The target is the PiggyBac transposable element-derived protein domain-containing protein of Rotaria sp. Silwood2.

Target sequence, possibly a single domain: MPKKPAKYGIKFWLLCDFDTRYVLALELYTGKIENVVQRNLSTNVVLRLIDQLPSNIQQGRNVTYDRYFTDFNLTQALLECKMTSLGVVDHKRSFVPIELKVVRSDLYSSWFYFNGSNVILSYQAKKKKLPIILLSTSHELPEIFDDDKKLPTMIHDYNQT

Starting minibinder sequence: QSLYNKGAKFIPIINKKDGKYLIKGYPRKGLSESELKRFVKVVLHLKEKNNADSVIIYASEKQKEEFIKLFGDKLDDKYEFKIISEDQQ

In silico complex, binder last:
Amino acid sequence: MPKKPAKYGIKFWLLCDFDTRYVLALELYTGKIENVVQRNLSTNVVLRLIDQLPSNIQQGRNVTYDRYFTDFNLTQALLECKMTSLGVVDHKRSFVPIELKVVRSDLYSSWFYFNGSNVILSYQAKKKKLPIILLSTSHELPEIFDDDKKLPTMIHDYNQT
Amino acid sequence: QSLYNKGAKFIPIINKKDGKYLIKGYPRKGLSESELKRFVKVVLHLKEKNNADSVIIYASEKQKEEFIKLFGDKLDDKYEFKIISEDQQ
Repeated sequence: MPKKPAKYGIKFWLLCDFDTRYVLALELYTGKIENVVQRNLSTNVVLRLIDQLPSNIQQGRNVTYDRYFTDFNLTQALLECKMTSLGVVDHKRSFVPIELKVVRSDLYSSWFYFNGSNVILSYQAKKKKLPIILLSTSHELPEIFDDDKKLPTMIHDYNQT
Repeated sequence: QSLYNKGAKFIPIINKKDGKYLIKGYPRKGLSESELKRFVKVVLHLKEKNNADSVIIYASEKQKEEFIKLFGDKLDDKYEFKIISEDQQ
């Protein structure tokens, strides 16, 4: 009778410097808490990781995070620390306008949604698939590459990390 | 739905349509002066960086008047305003 490998192990939340790849901070992940149960848990993880850094190291930096962490309120808290951010947004998030979440027939189209310091991108990367949603406070003047896919710089920058 | 009230506005880019690069802008009604200025800055930036063939802005008559002032000398023959009612925004 075949047995599956163990699904769980010891995991950490990491904050890494993009340029040097140095681990700046870490925190133990407990592994048994559902990621979607409470959003303030994921936001608090990011803020606790940031708080491990001296304030002079925080100022002027950009934080990139995955869909688990991306939240509108987190971007505001980071701006209060003089930090910008970039992250992929879960389609289920209520702060994203509904029109940005629907499949579009215009392949490789980009929609930019501006609210204060925030820019939300909706990019139709694949036919008949939900668009990619990014949230940024570091792309005040977002650009699009002149290539076959008209790739937004927000996606290019996210993929570099 | 409450987060929907956070000043939604958008500028889509359509990948090649009939062999041309198009920018379409859909400003929401009720944008503040600073939001209108940001919309203009983004449209100008995207148009120049992508060498867009045309720009279409779907706006109310009142917004069109404001955009004409804000774009100023930067408007050329590649720009078009299509008038829509505020109810359509």

All structures and binding outcomes described here are predicted rather than measured.

## Mutant 1: I11V, R38I

The mutations I11V and R38I together lower predicted affinity, so the starting design remains the parent sequence. In the parent, Ile11 on the binder's first strand forms a backbone hydrogen bond with target Phe112 and lies against Phe114. Arg38, on the binder's first helix, also contacts target Phe114 and hydrogen-bonds to the Gly116 backbone. The mutant cannot be placed reliably, but its shorter side chains may cover Phe114 less well.

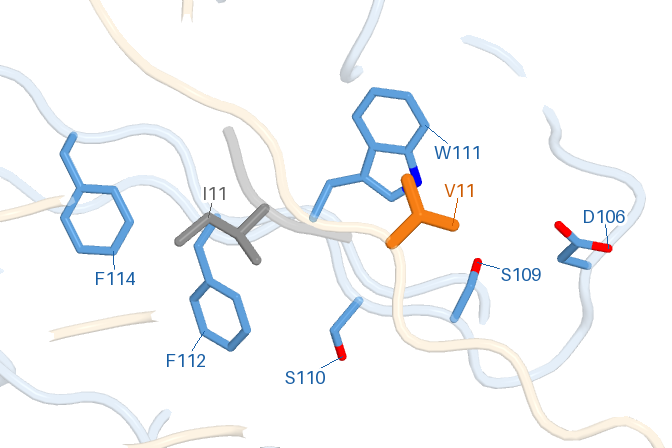
I11V overlaid on the parent's pose, with the old side chain gray, the new one orange and target residues, including Phe112 and Phe114, blue. These views use one predicted model apiece and draw its polar contacts as dashes; the text goes by what most predictions agree on, which may be fewer bonds.

## Mutant 2: L3N, Y4R, F10L, R38N

Combining L3N, Y4R, F10L and R38N is predicted to be damaging, and the parent is kept. The binder's loop residues Leu3 and Tyr4 originally rest on target Phe95 and Pro97, while its strand residue Phe10 meets target Trp111 and Tyr113. The mutations make the loop more polar, remove a ring from the strand and shorten the side chain that reached target Gly116. With the bound arrangement uncertain, no single cause can be identified.

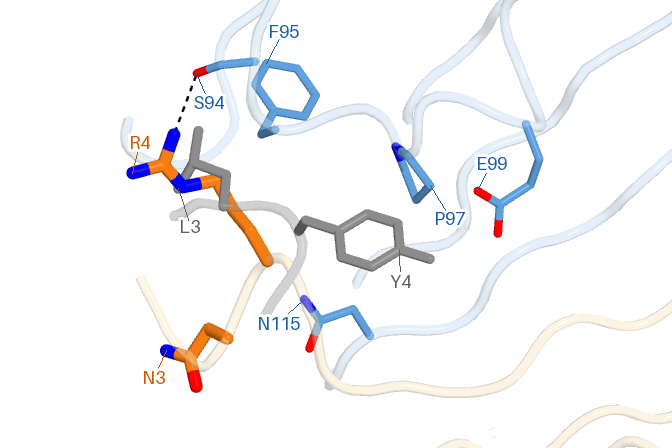
Y4R and L3N with target Phe95, Pro97 and Glu99.

## Mutant 3: G7N, I14H

G7N with I14H is predicted to be tolerated, ranking about level with the parent, and is not adopted. Binder loop position 7 has no persistent target contact with either residue. On the strand, Ile14 lies against target Asp106, whereas His14 only grazes Ser109. Some packing against target Leu141 and Lys150 disappears, perhaps offset by a new hydrogen bond from binder Arg38 to the backbone of target Glu140.

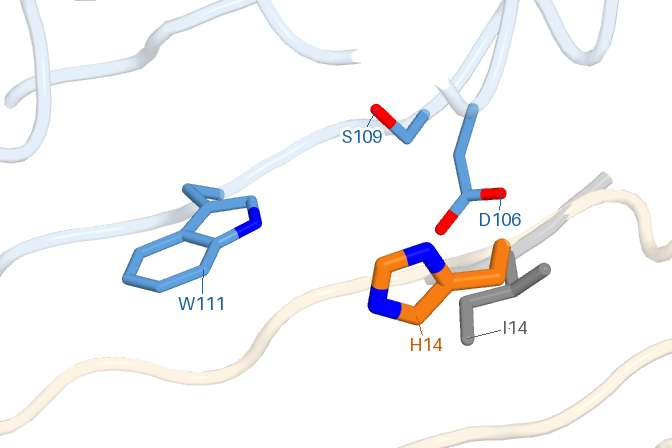
I14H with target Asp106, Ser109 and Trp111.

## Mutant 4: L3Y, V42L

The mutant carrying L3Y and V42L ranks worse and is discarded. In the parent, loop residue Leu3 touches target Phe95, and helix residue Val42 sits against target Phe114. Both replacements are larger, so crowding at either site is possible, although there is no dependable model of the complex to confirm it.

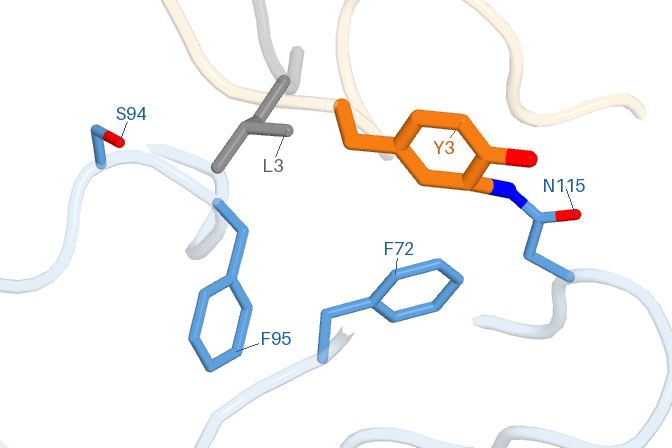
L3Y with target Phe72, Phe95 and Asn115.

## Mutant 5: G7A, F10E

Predicted affinity is lower with G7A and F10E, leaving the parent unchanged. Binder Gly7 has no lasting contact, but Phe10 lies against the rings of target Trp111 and Tyr113. The mutant's binding mode is unresolved. A carboxylate is costly to strip of water beside such a surface, which makes F10E the likelier cause.

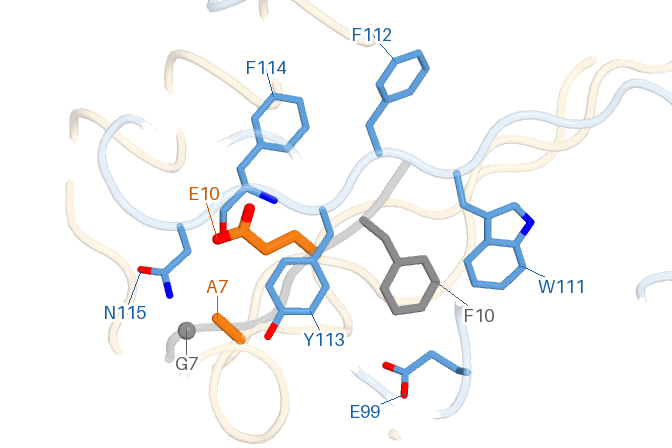
F10E and G7A overlaid on the parent's pose, with target Trp111, Tyr113 and Phe114.

## Mutant 6: P12G, Q88E

P12G with Q88E is predicted to be advantageous, and this mutant becomes the parent sequence. Binder Pro12 rests on target Trp111 but, being proline, has no backbone NH to offer a neighbouring strand. Gly12 has one, and it forms a backbone hydrogen bond with target Phe112.

The strand pairing shifts by one residue: target Phe112 changes partner from binder Ile11 to Gly12, and target Ser110 from binder Ile13 to Ile14. Binder Phe10 now meets target Phe114, and binder Ile13 meets target Trp111. Binder loop position 88 makes no stable contact before or after, so removing the proline is the more plausible explanation, though it is not tested alone.

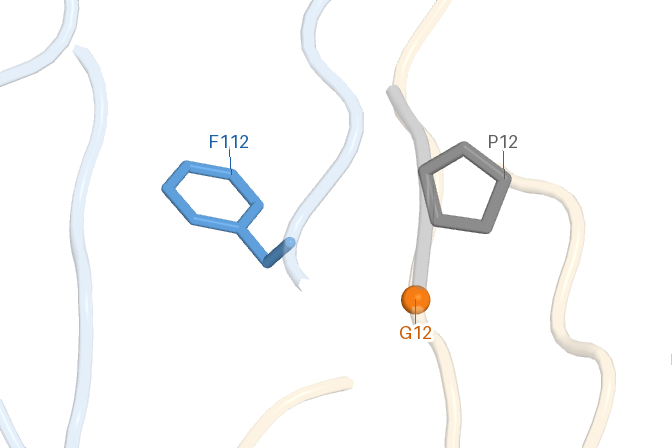
P12G beside target Phe112, with the previous binder overlaid on the new pose.

## Mutant 7: L3M, A8I, K49I, N50Y

Against the new parent, the combination of L3M, A8I, K49I and N50Y ranks worse and is dropped. Binder positions 3 and 50 keep their respective contacts with target Phe72 and Ile144, and Ile8 on the strand gains one with target Tyr113. The clearest losses are at target Glu143, which no longer has a salt bridge from binder Lys49 or a hydrogen bond from binder His45. Depriving this acid of both polar partners on the helix may outweigh the added packing.

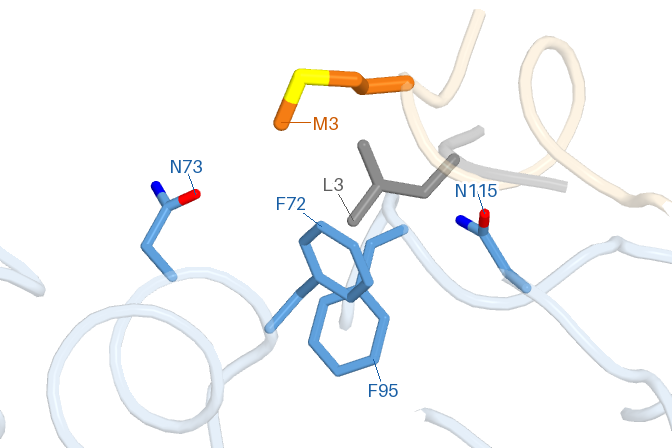
L3M with target Phe72, Asn73, Phe95 and Asn115.

## Mutant 8: F10Y, R28H

F10Y and R28H leave predicted affinity essentially unchanged and are not carried forward. Binder Tyr10 retains side-chain contact with target Phe114, but its backbone hydrogen bond moves from Phe114 to Phe112, and binder Gly12 and Ile14 lose their backbone pairing. Binder loop position 28 is marginal to the interface in both versions, while binder Lys9 gains a salt bridge with target Glu99. The strand appears able to take another register at little net cost.

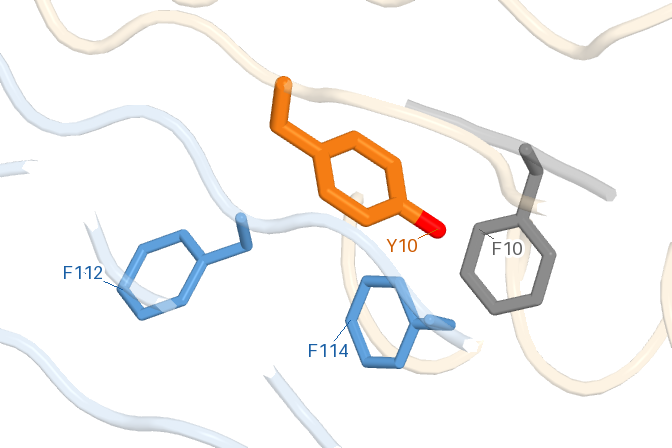
F10Y with target Phe112 and Phe114, the parent overlaid on the mutant's pose.

## Mutant 9: G7Q, I13M

The pair G7Q and I13M is predicted to be tolerated, without displacing the parent. Binder Gly7 only brushes target Phe114 and Asn115, and Gln7 finds no regular partner. On the strand, Met13 lies against target Trp111 as Ile13 does, suggesting that either hydrophobic side chain serves here.

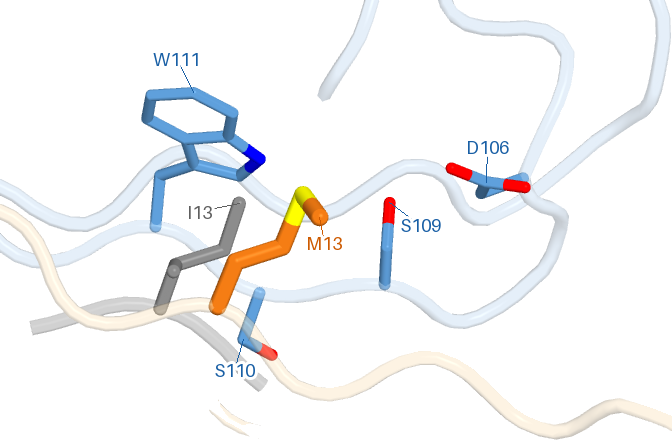
I13M with target Asp106, Ser110 and Trp111.

## Mutant 10: G7Y, I11E, I14Q, N50K

Predicted affinity is far lower with G7Y, I11E, I14Q and N50K, and none is retained. In the parent, Ile11 contacts target Trp111 and Tyr113, Ile14 contacts target Phe112 and Ile144, and the helix residue Asn50 also touches Ile144. No trustworthy complex emerges for the mutant. Replacing two hydrophobic strand residues with charged or polar ones probably undermines the packing, although the changes at binder positions 7 and 50 may contribute.

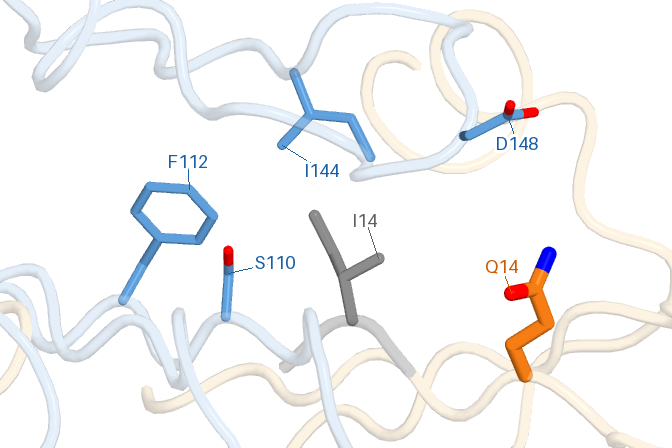
I14Q overlaid on the parent's pose, with target Ser110, Phe112 and Ile144.

## Mutant 11: I11L, H45F

Introducing I11L and H45F is predicted to be damaging, so the parent stands. Binder Leu11 preserves the contacts with target Trp111 and Tyr113. On the helix, Phe45 still lies against target Leu141 and Glu143 but cannot reproduce histidine's hydrogen bond to Glu143. That loss may matter more than the new contacts from binder Leu3 to target Ile120 and from binder Lys16 to the target Asp148 backbone, but a cost from I11L cannot be excluded.

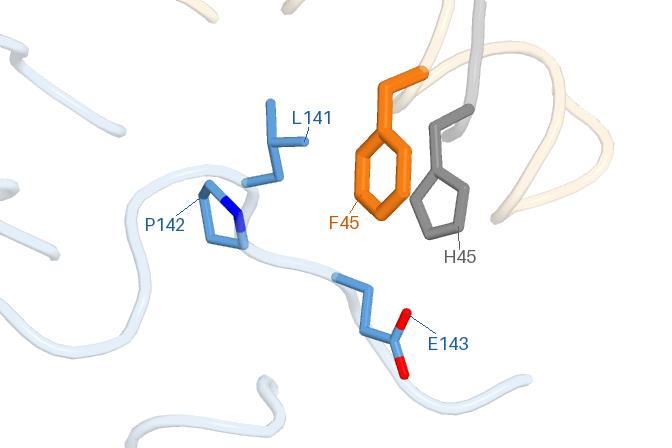
H45F with target Leu141, Pro142 and Glu143.

## Mutant 12: Y21I, K49H

With Y21I and K49H the design ranks about the same, and the parent is kept. Ile21, on the binder's second strand, touches target Lys150 as the tyrosine does. Binder His49 remains against target Glu143 without lysine's salt bridge. That bridge therefore seems dispensable, at least while binder His45 keeps its hydrogen bond to the same acid.

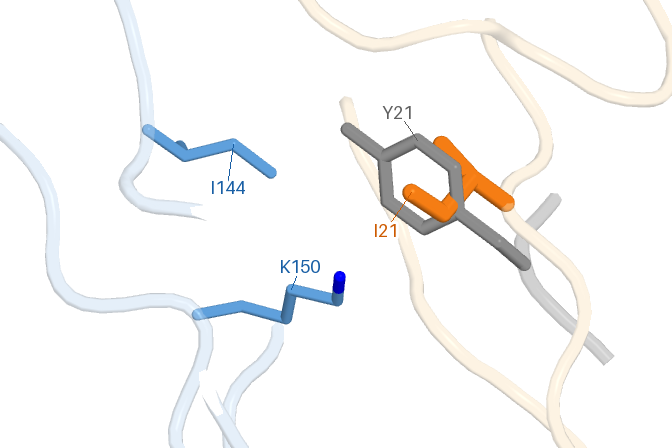
Y21I with target Ile144 and Lys150.

## Mutant 13: I11L, R38A

I11L together with R38A lowers predicted affinity and is not adopted. Binder position 11 trades its packing against target Trp111 and Tyr113 for a backbone hydrogen bond with Phe112, and binder Ala8 now touches Tyr113. On the helix, Ala38 loses arginine's contact with target Phe114 and its hydrogen bonds to the Gly116 and Glu140 backbones. Losing this long polar side chain is a reasonable explanation, though the strand changes too.

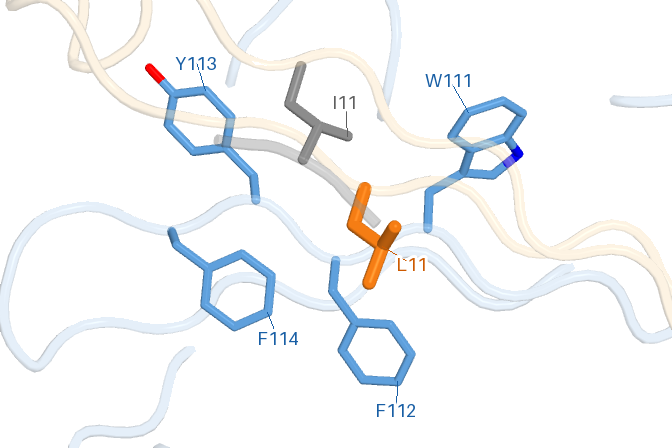
I11L with target Trp111, Phe112, Tyr113 and Phe114.

## Mutant 14: L3F, N5Q, K6R, F71M

Predicted affinity is higher with L3F, N5Q, K6R and F71M, and all four enter the parent sequence. Whereas binder Leu3 contacts only target Phe72, Phe3 nestles among Phe72, Pro97, Tyr113, Phe114, Asn115, Asn118 and Ile120, and its backbone hydrogen-bonds to Phe95 and Asn115. A broad nonpolar ring plausibly suits this partly aromatic pocket.

In the same loop, Arg6 reaches target Phe72, Asn73 and Asn115, where Lys6 had no stable partner. Binder Lys41 and Leu46 also gain contacts with target Leu141 and Ile144, respectively. Binder positions 5 and 71, the latter on the second helix, remain without persistent contacts. The structure points to Phe3 and perhaps Arg6, but their effects are not isolated.

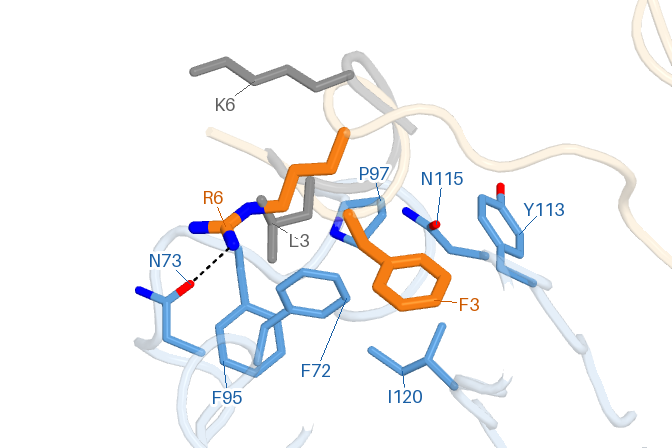
L3F and K6R with target Phe72, Asn73, Tyr113, Asn115 and Ile120.

## Mutant 15: K41V, L46E

K41V with L46E is predicted to be strongly damaging, and the parent is retained. Both sit on the binder's first helix, where Lys41 leans on target Leu141 and Leu46 on target Ile144. Valine has less reach than lysine, and glutamate would put a negative charge at a hydrophobic contact near target Glu143. It might also disturb the binder's own fold. These remain inferences, because the mutant's position on the target is poorly defined.

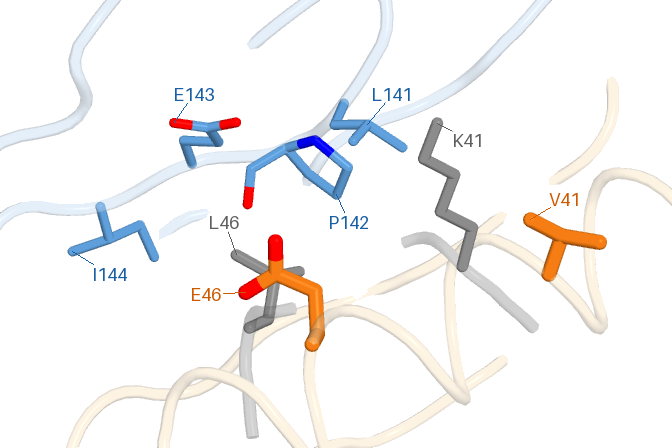
L46E and K41V with target Leu141, Glu143 and Ile144.

## Mutant 16: A8F, F10L

The mutant with A8F and F10L ranks better and becomes the parent sequence. Binder Ala8 scarcely reaches target Phe114, but Phe8 both lies against it and takes over the backbone hydrogen bond previously made by Phe10. Binder Leu10 still touches Phe114 while pairing with target Phe112, and binder Gly12 now pairs with target Ser110.

The register thus moves by two residues, and binder Arg6 loses its contacts. Having both an aromatic and an aliphatic strand residue against target Phe114 may more than compensate. F10L also occurs in the lower-ranking mutant 2, a reminder that a combination's outcome need not apply to each mutation in it.

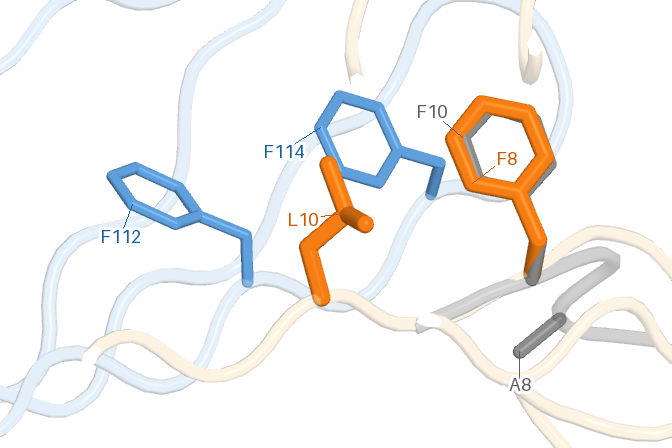
F10L and A8F with target Phe112 and Phe114, the previous binder overlaid on the new pose.

## Mutant 17: F3D, I11L

F3D and I11L give lower predicted affinity and are discarded. Binder Phe3 contacts target Phe72, Tyr113, Asn115, Asn118 and Ile120, whereas Asp3 holds no lasting contact, as might be expected of a small charged residue at a largely hydrophobic site. Binder Leu11 only skims target Ser110 and Trp111, where Ile11 sat against the tryptophan. Either loss could contribute.

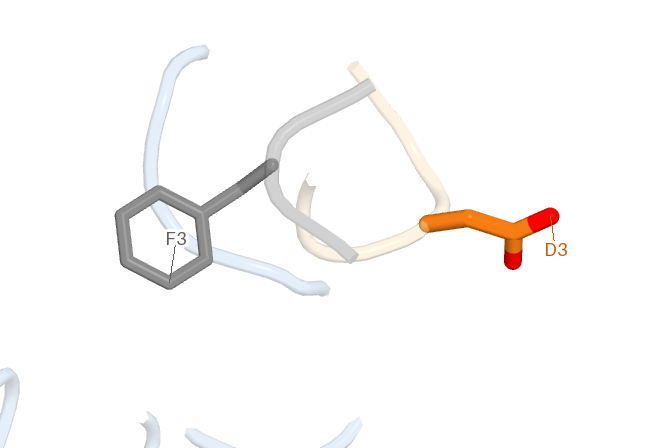
F3D with the parent overlaid on the mutant's pose and no target residue near enough to be drawn.

## Final design and target preferences

The best design is mutant 16, which carries L3F, N5Q, K6R, A8F, F10L, P12G, F71M and Q88E. It ranks far better than the starting design, and its interface is predicted with confidence.

Final sequence: QSFYQRGFKLIGIINKKDGKYLIKGYPRKGLSESELKRFVKVVLHLKEKNNADSVIIYASEKQKEEFIKLMGDKLDDKYEFKIISEDEQ

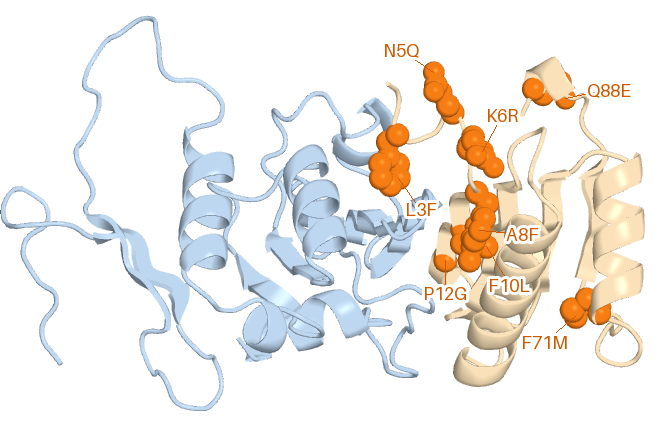
The final complex, with the target pale blue, the binder pale orange and side chains that differ from the start as orange spheres.

The predictions favor a binder strand whose positions 8, 10 and 12 pair with the backbones of target Phe114, Phe112 and Ser110, with glycine preferred to proline at 12. Hydrophobic binder residues Phe8, Leu10 and Val42 gather around target Phe114, and binder Ile11 covers target Trp111. Every mutant that replaces Ile11 ranks worse, even with leucine or valine, although each carries other mutations.

At binder position 3, they favor phenylalanine against target Phe72, Tyr113 and Ile120, with binder Tyr4 alongside on target Pro97. Not every ring necessarily serves, since tyrosine at 3 ranks worse when combined with V42L in the starting design. Along the binder's first helix, they favor Arg38 reaching the target Gly116 backbone, His45 hydrogen-bonding to target Glu143, the long Lys41 side chain against target Leu141, and nonpolar Leu46 beside Asn50 on target Ile144.

Binder positions 7, 13, 21 and 28 appear more permissive. Judged from mutations made in combination, the predictions disfavor acidic residues at the hydrophobic binder positions 3, 10, 11 and 46, shorter side chains at 38, and loss of the hydrogen bond to target Glu143.